How do you grip a surface where greasy patches sit right beside charges and exposed backbone? That is the problem posed by this site on a universal stress protein from Gammaproteobacteria. Its helices offer leucine, valine and alanine side chains, while the neighboring loops are mostly polar, and an antibody Fv has to accommodate both.

Target sequence: MENYRHILLALDFSEHHPKVAERALDLAHKHEAKLSLIHVVENLPIGDTSYGPIVPFDLDLTEQMVESARQRLNQLAVSLQLPKENVYVEIGSPKAEIVRVAEENGVDLIVVGSHGRHGIALLLGSTAGSVIHHAKCDVLAVRLRADE

Starting Fv: VH: EVQLLESGGGLVQPGGSLRLSCAASGFNIDDFLMSWVRQAPGKGLEWVSSIIVILGLTYYADSVKGRFTISRDNSKNTLYLQMNSLRAEDTAVYYCARLGAVGSDDPRDGSVWGQGTTVTVSS VL: QAVLTQPASLSASPGASASLTCTLRSGINVGDYYIYWYQQKPGSPPQYLLRYYSDSNKQQGSGVPSRFSGSKDASANAGILLISGLQSEDEADYYCMIDYHGHLVFGGGTKLTVL

Structure prediction before any mutation:
Amino acid sequence: MENYRHILLALDFSEHHPKVAERALDLAHKHEAKLSLIHVVENLPIGDTSYGPIVPFDLDLTEQMVESARQRLNQLAVSLQLPKENVYVEIGSPKAEIVRVAEENGVDLIVVGSHGRHGIALLLGSTAGSVIHHAKCDVLAVRLRADE
Amino acid sequence: EVQLLESGGGLVQPGGSLRLSCAASGFNIDDFLMSWVRQAPGKGLEWVSSIIVILGLTYYADSVKGRFTISRDNSKNTLYLQMNSLRAEDTAVYYCARLGAVGSDDPRDGSVWGQGTTVTVSS
Amino acid sequence: QAVLTQPASLSASPGASASLTCTLRSGINVGDYYIYWYQQKPGSPPQYLLRYYSDSNKQQGSGVPSRFSGSKDASANAGILLISGLQSEDEADYYCMIDYHGHLVFGGGTKLTVL
């Protein structure tokens, strides 16, 4: 059986669940794999393309969000003994950036959290569902059963 | 100054229990990976348990799983090791250890060991 | 299934250099891990010497002389502790260690004798 060699753990900080991280760490340990972390700061355009967009990009807010994400990921990387080279803070669409970073870095397993919001098992989180459809490597969607 | 001080060791019969404490000063244990490592007489270093506080995750060597529990009290900046169902092979000096911050070249952020506390399991 | 392998012993003369190796098991790439090195003298706790990931990502322990240095040999899949200008006080046990996804793994240790 072929082992995974490089696992990418995708985290969102709206709800950081230790279960997703625990699963990724367990797999990295069992497969003797390299572990990397990614968080994508969403760049949400406001403009309507029908009317010629007003530039909706707030540089100050985006910069603050990036710095906050970097601090959170660095704290986790210290606890996991991961070098800065294994930590990715990206700006853009989570689904596109997670897939892009995985392809560019030879990732063969992406680990994402999947929120079962409103109790429907067929509905994956939009990020996990899109990563599954577009990734060229294996994807593990860890089911999150928060008491909401 | 960064320091770790273990206590709670002693002589105990097989099947008995002990709780080890590790008081940390000069840093916050929540920010680091904290571990217990033991050394049997004349032997090498053996990892026992670790805690990743930010995730609430604990790890154990196979030889101690189900018998030992690592925990911490953040208000006292103290790490604990509850040892139950002790066996003769658990006899060792037990060290509390902090791994260093991996993004820092500051010596104060390096790996730190305590002085150790001795556990003897004997009938 | 040892993750880290160290020679049991090594001897070298005062003033010479000693190169202590810490070899990782096949399938685990030394390039992906911080290699920690510890010195232990009889009756004493281990003392932190240094950590090495790369030349731009390394750390010397407090008070540790610069004649102690770390490196990696990628072709041998090994971490290296180099001790130059050996002194009699360098006679000790030396352990390497990696944090393997929350599981610390120690080498078996090398007893360095300075003749």

Every structure here, and every gain, loss or tie, is computed rather than measured. Numbering runs sequentially along each chain, with no antibody scheme. Binder residues are marked heavy or light, and the rest belong to the target.

At the start, heavy CDR-H2 lies against the helices, both chains meet at target Q81, and light CDR-L3 covers target H29. Each candidate is built on the baseline, the best design so far, and compared with it.

Does heavy L57→K make a better or a worse binder? Prediction: a far worse one. The leucine in CDR-H2 rests against target E22. Lysine might seem a natural partner for that acid, but the candidate has no reliable modelled pose, so nothing supports a salt bridge.

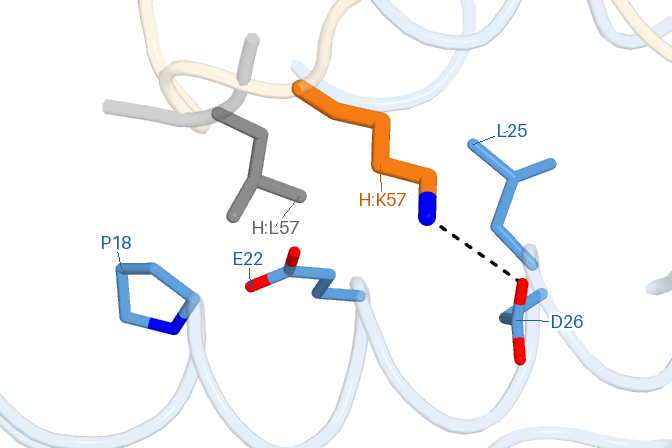
Heavy L57→K near target E22, L25 and D26, with the old side chain in gray, the new one in orange and target residues in blue. Throughout, dashed lines are the polar contacts of just the one model drawn; the discussion ignores those that don't recur across predictions.

How does heavy L57→Y / light Y53→L change binding? Prediction: it erodes binding. These edits replace the side chains lying against target E22 and P83, respectively, and the new pose is uncertain. Aromatic rings often sit well on proline, so losing light Y53 may matter, but either edit could be responsible.

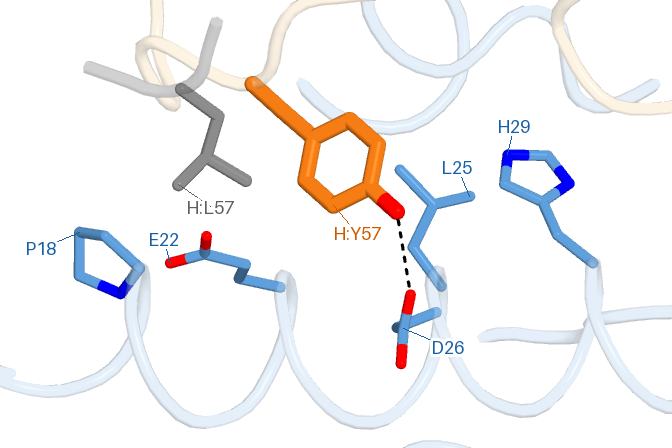
Heavy L57→Y near target E22, L25 and H29.

Does light H103→R improve on the baseline? Prediction: yes, binding improves greatly. Arginine leans on target H29, as histidine did, so that contact alone does not explain the gain. Elsewhere, heavy F32 meets target V78 and light H101 hydrogen-bonds to the backbone of target A28, while light Y100 loses its backbone bond to H29. The interface may be settling differently as a whole. This edit joins the baseline.

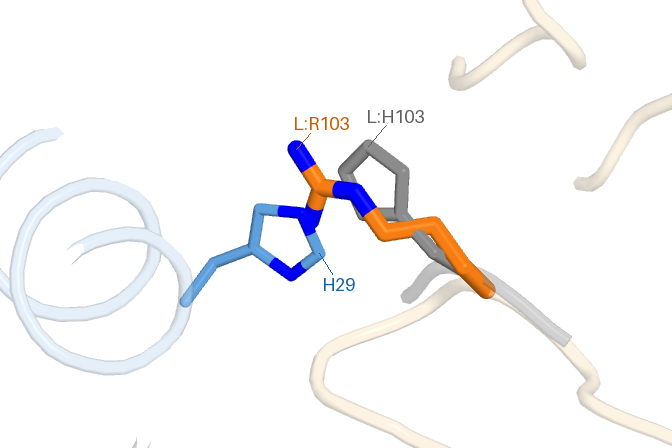
Light H103→R beside target H29.

Say we introduce light Y100→H / light R103→Y: gain, loss or no real change? Prediction: no real change. Both CDR-L3 positions still touch target H29, and the new histidine adds hydrogen bonds to it and packing against target E32. However, the recently gained contacts with target V78 and A28 disappear, perhaps cancelling the benefit. The baseline stays.

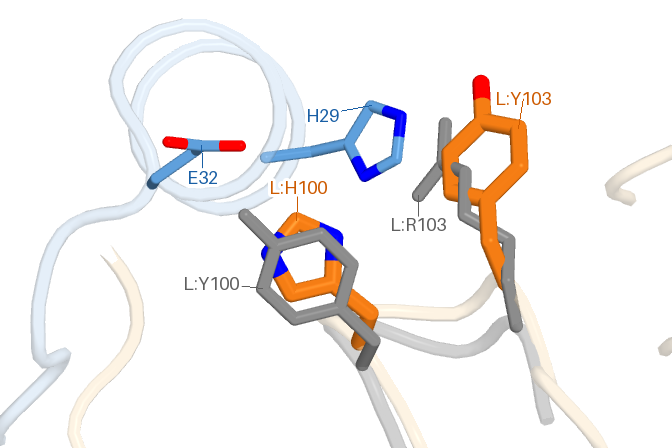
Light Y100→H / light R103→Y beside target H29 and E32.

Is the binder better or worse with light D32→N? Prediction: neither, it stays comparable. Acid and amide both lie against target K34, suggesting that this CDR-L1 position can do without its charge. Light H101 loses its bond to the target A28 backbone, and the edit is not kept.

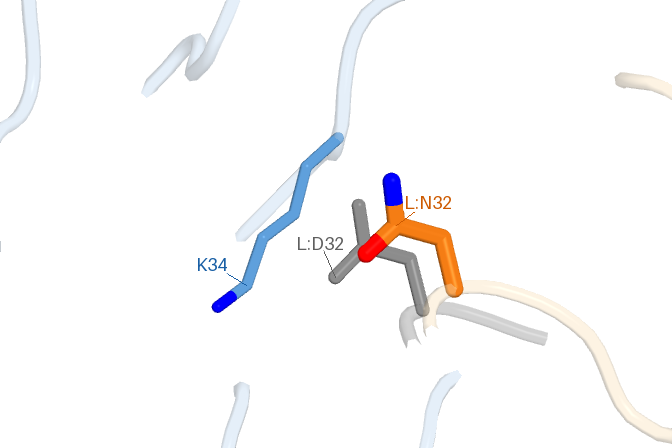
Light D32→N beside target K34.

What does heavy Y59→T do to binding? Prediction: it erodes binding severely. The tyrosine only grazes target L25, yet with threonine no dependable pose emerges. So faint a contact hardly explains the loss; the ring may also help support CDR-H2.

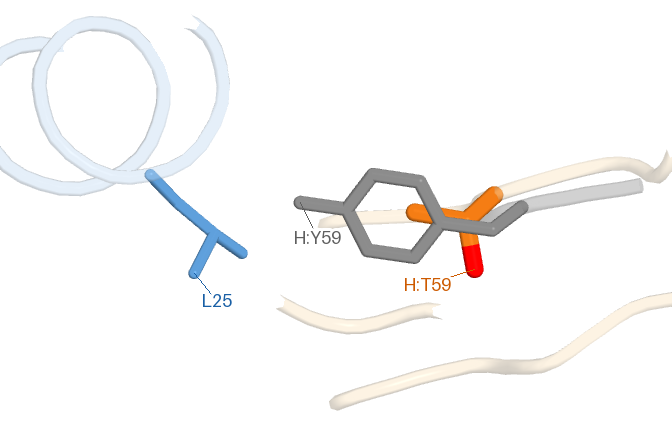
Heavy Y59→T beside target L25.

Does the heavy V102→T candidate bind better than the baseline? Prediction: no, binding declines sharply. This CDR-H3 valine nestles against target V78 and Q81. Threonine has a similar shape but trades a methyl for a hydroxyl, which could be costly if it finds no partner in this setting. The pose is too uncertain to check.

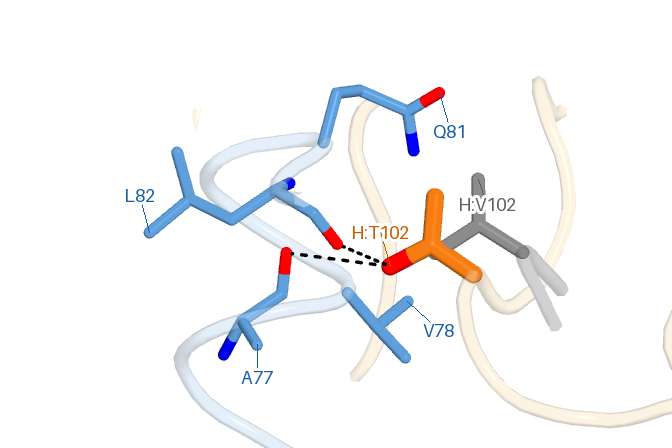
Heavy V102→T near target V78, Q81 and L82.

Suppose we make heavy L99→G / heavy V102→T: gain, loss or no real change? Prediction: a gain. Glycine gives up most of leucine's contact with target Q81. Threonine stays against Q81, leaves V78 and hydrogen-bonds to the backbone of target L82. Heavy L33 now reaches Q81 as light Y34 lets go of it, and heavy I54 shifts from target Q75 to L76 and S79.

The same threonine fares badly alone, so removing the leucine plausibly lets the loop settle where the hydroxyl has a partner. Glycine is not tested alone, and the two edits enter the baseline together.

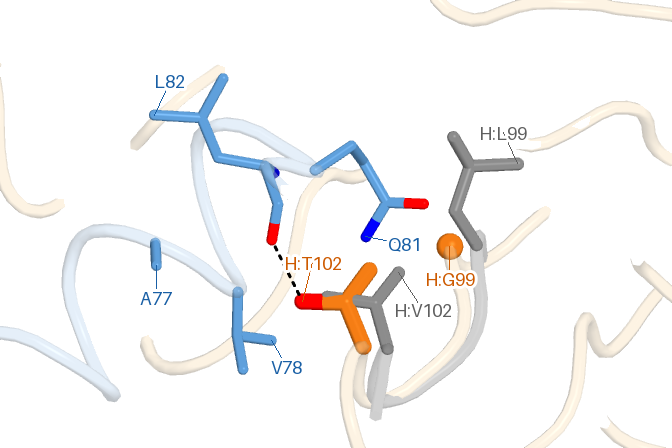
Heavy L99→G / heavy V102→T near target V78, Q81 and L82.

Does heavy L33→Q / light Y33→T give a better or a worse binder? Prediction: a much worse one. In CDR-H1, packing against target Q81 gives way to a hydrogen bond with the target S79 backbone. The light-chain edit removes a faint touch on target A33. Heavy I54 also slips off target L76 and S79, and light Y100 loses a hydrogen bond to target E32. The new polar contacts, including one from light H101 to the target H29 backbone, apparently cannot compensate.

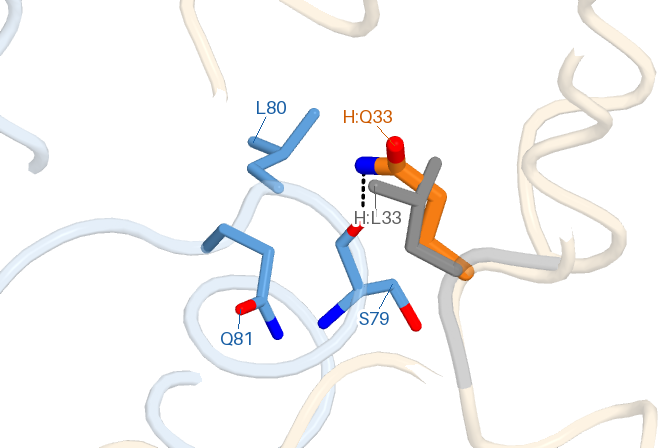
Heavy L33→Q near target S79, L80 and Q81.

How does binding respond to heavy L55→H / light S54→D? Prediction: it weakens greatly. Heavy L55 occupies a nonpolar patch formed by target P18, A21, L76 and L80, which probably suits histidine poorly. Light S54 brushes target E85, where aspartate could be repelled. With no trustworthy pose, both explanations remain guesses.

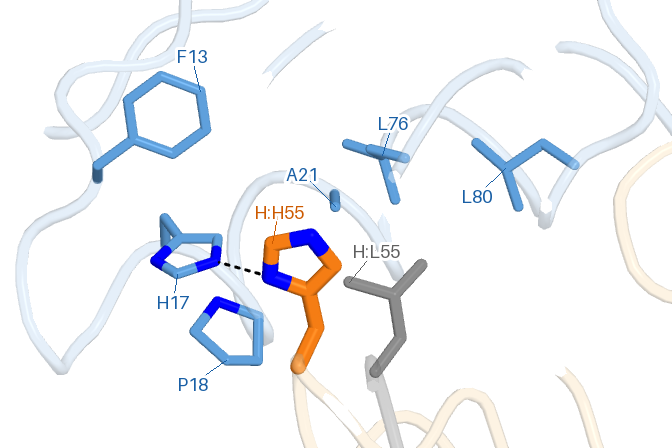
Heavy L55→H among target P18, A21, L76 and L80.

Is heavy L57→Y / heavy G99→K an improvement on the baseline? Prediction: no, binding falls steeply. A bulky ring replaces the leucine against target E22, and a long, charged side chain replaces the glycine beside target Q81. Crowding is plausible at either spot, though the binder cannot be placed with confidence.

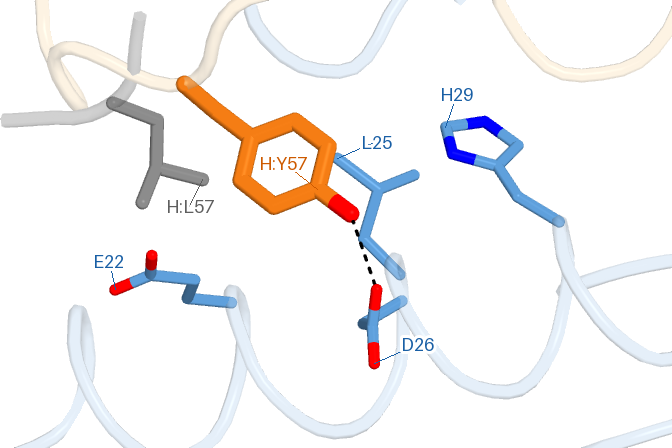
Heavy L57→Y near target E22, L25 and D26.

Say we build in heavy I54→K / heavy L55→D: gain, loss or no real change? Prediction: a large loss. Between them, the original CDR-H2 residues cover target P18, A21, L76, S79 and L80. No convincing pose emerges with the charged pair, probably because charges pay dearly to shed water against a mostly greasy surface.

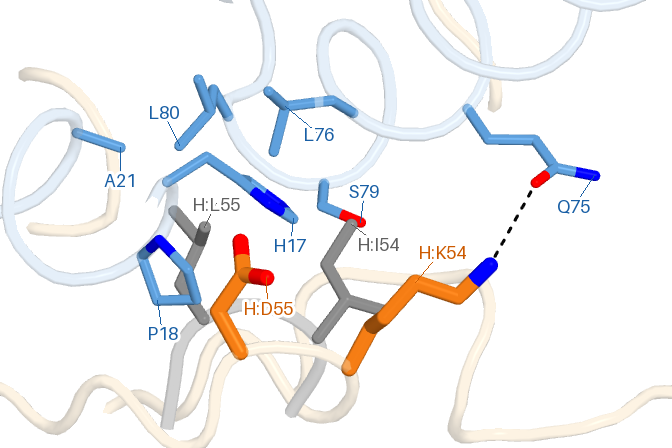
Heavy I54→K / heavy L55→D near target P18, A21, L76, S79 and L80.

Would heavy I54→L / heavy G99→Y make the binder better or worse? Prediction: far worse. The first edit keeps a hydrocarbon at the position facing target L76 and S79 but moves its branch point. The second adds a large ring near target Q81. That is the more drastic change, but the pose is unresolved and neither edit is isolated.

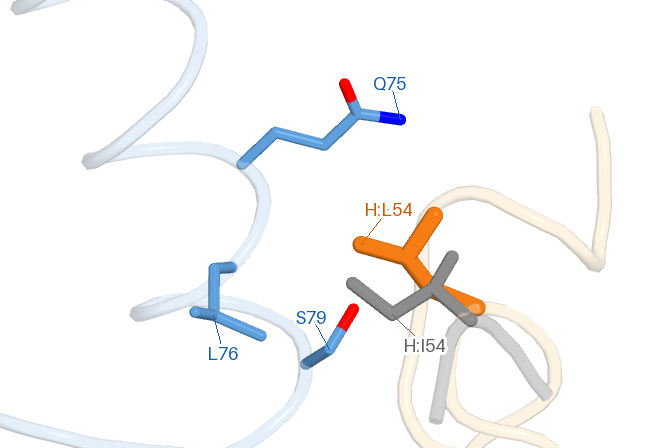
Heavy I54→L near target Q75, L76 and S79.

What effect does heavy T102→L / light Y53→G have? Prediction: it erodes binding badly. Leucine has no hydroxyl to offer the target L82 backbone, and glycine removes the CDR-L2 ring lying against target P83 and E85. Either loss could matter, and there is no reliable pose to tell them apart.

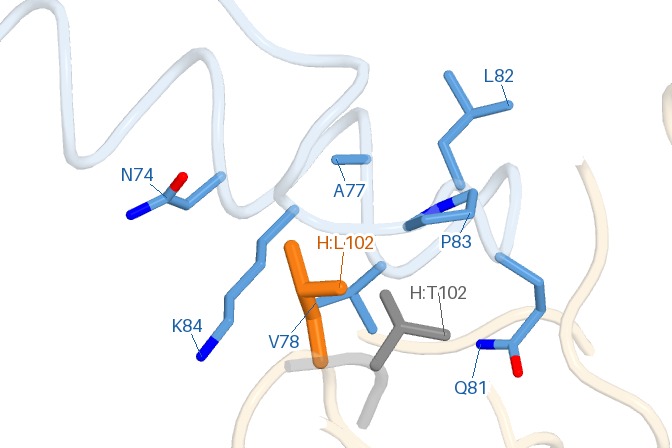
Heavy T102→L near target V78, Q81, L82 and P83.

Does heavy G103→D improve binding over the baseline? Prediction: no, binding is on a par. This CDR-H3 glycine makes no lasting contact, whereas aspartate reaches target V78. An acid against a nonpolar side chain probably earns little, and the baseline keeps its glycine.

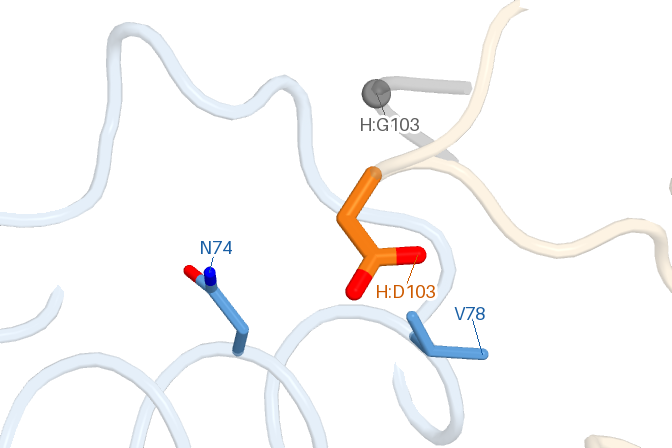
Heavy G103→D near target N74 and V78.

Suppose we try heavy G99→S / light R103→K: gain, loss or no real change? Prediction: a large loss. Serine makes fuller contact with target Q81, while lysine scarcely reaches target H29. Heavy A101 picks up target V78, but heavy I54 leaves target L76 and S79, and heavy Y59 leaves target L25. Together, these modest edits seem to loosen CDR-H2 from the helices.

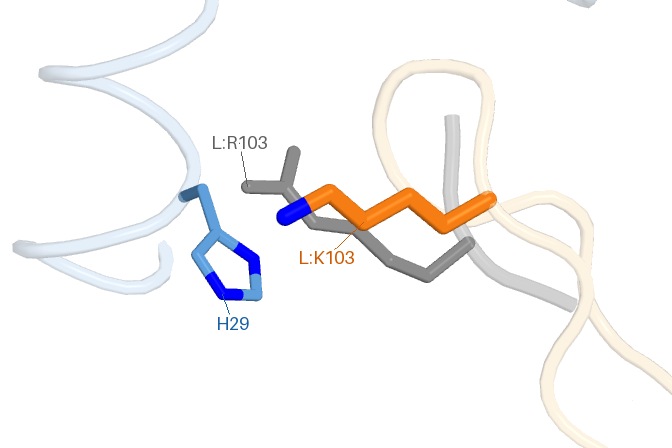
Light R103→K beside target H29.

Does heavy Y59→D / light R103→K leave us with a better or a worse binder? Prediction: a far worse one. Lysine stays against target H29 here, but aspartate loses the ring's contact with target L25. Heavy I54 again leaves L76 and S79, and light H101 loses a hydrogen bond to H29. The earlier threonine result makes the missing tyrosine a suspect, although lysine may contribute.

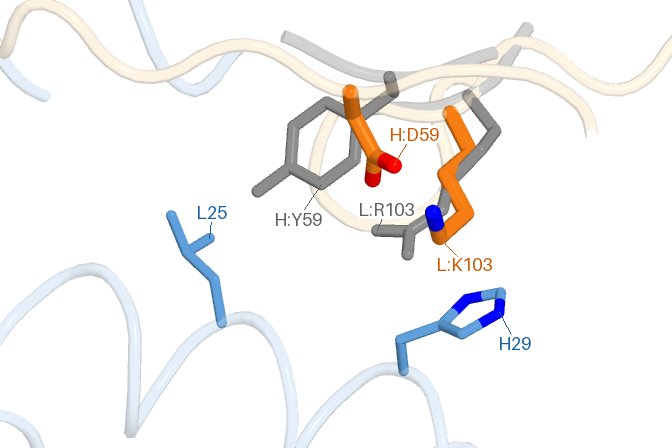
Heavy Y59→D / light R103→K beside target L25 and H29.

The best design overall carries heavy L99→G / heavy V102→T / light H103→R. It is predicted to bind far better than the start, and its interface is modelled with confidence.

Final Fv: VH: EVQLLESGGGLVQPGGSLRLSCAASGFNIDDFLMSWVRQAPGKGLEWVSSIIVILGLTYYADSVKGRFTISRDNSKNTLYLQMNSLRAEDTAVYYCARGGATGSDDPRDGSVWGQGTTVTVSS VL: QAVLTQPASLSASPGASASLTCTLRSGINVGDYYIYWYQQKPGSPPQYLLRYYSDSNKQQGSGVPSRFSGSKDASANAGILLISGLQSEDEADYYCMIDYHGRLVFGGGTKLTVL

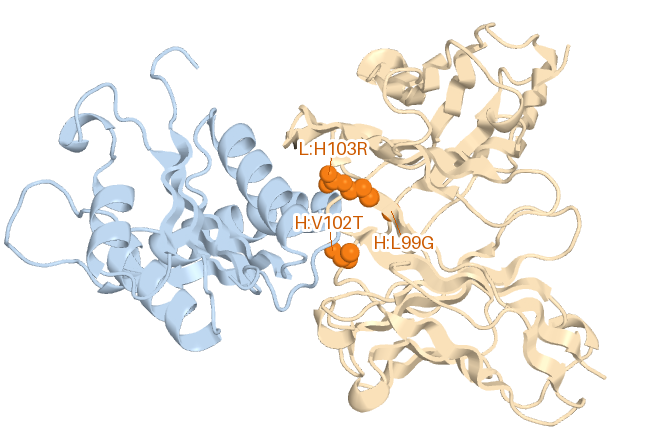
The whole final complex, with the target in pale blue, the binder in pale orange and side chains that differ from the start as orange spheres.

So what does this target want? On the helices, the predictions favor nonpolar and aromatic side chains: heavy I54 and L55 on the patch around target L76, heavy L57 against E22, and heavy Y59 on L25. Around target Q81, they favor room and well-placed hydrogen bonds. Glycine at heavy 99 goes together with threonine at heavy 102, which bonds to the target L82 backbone, while heavy L33, the heavy G100 backbone and light Y36 hold Q81 itself.

At target H29, they favor arginine at light 103 over histidine, with tyrosine comparable when accompanied by light Y100→H. The best model also keeps light Y100 and H101 around target H29 and E32, light Y34 and Y53 on P83, and salt bridges from light R25 to E32 and light D32 to K34, though the charge on light D32 looks dispensable.

The predictions argue against charged or small polar replacements on the CDR-H2 face, and against threonine at heavy 102 while leucine remains at heavy 99. Candidates that restore a side chain at heavy 99 or put lysine at light 103 also fare poorly, though always alongside another edit. Throughout, a new contact appears to be worth little when it costs the packing on the helices.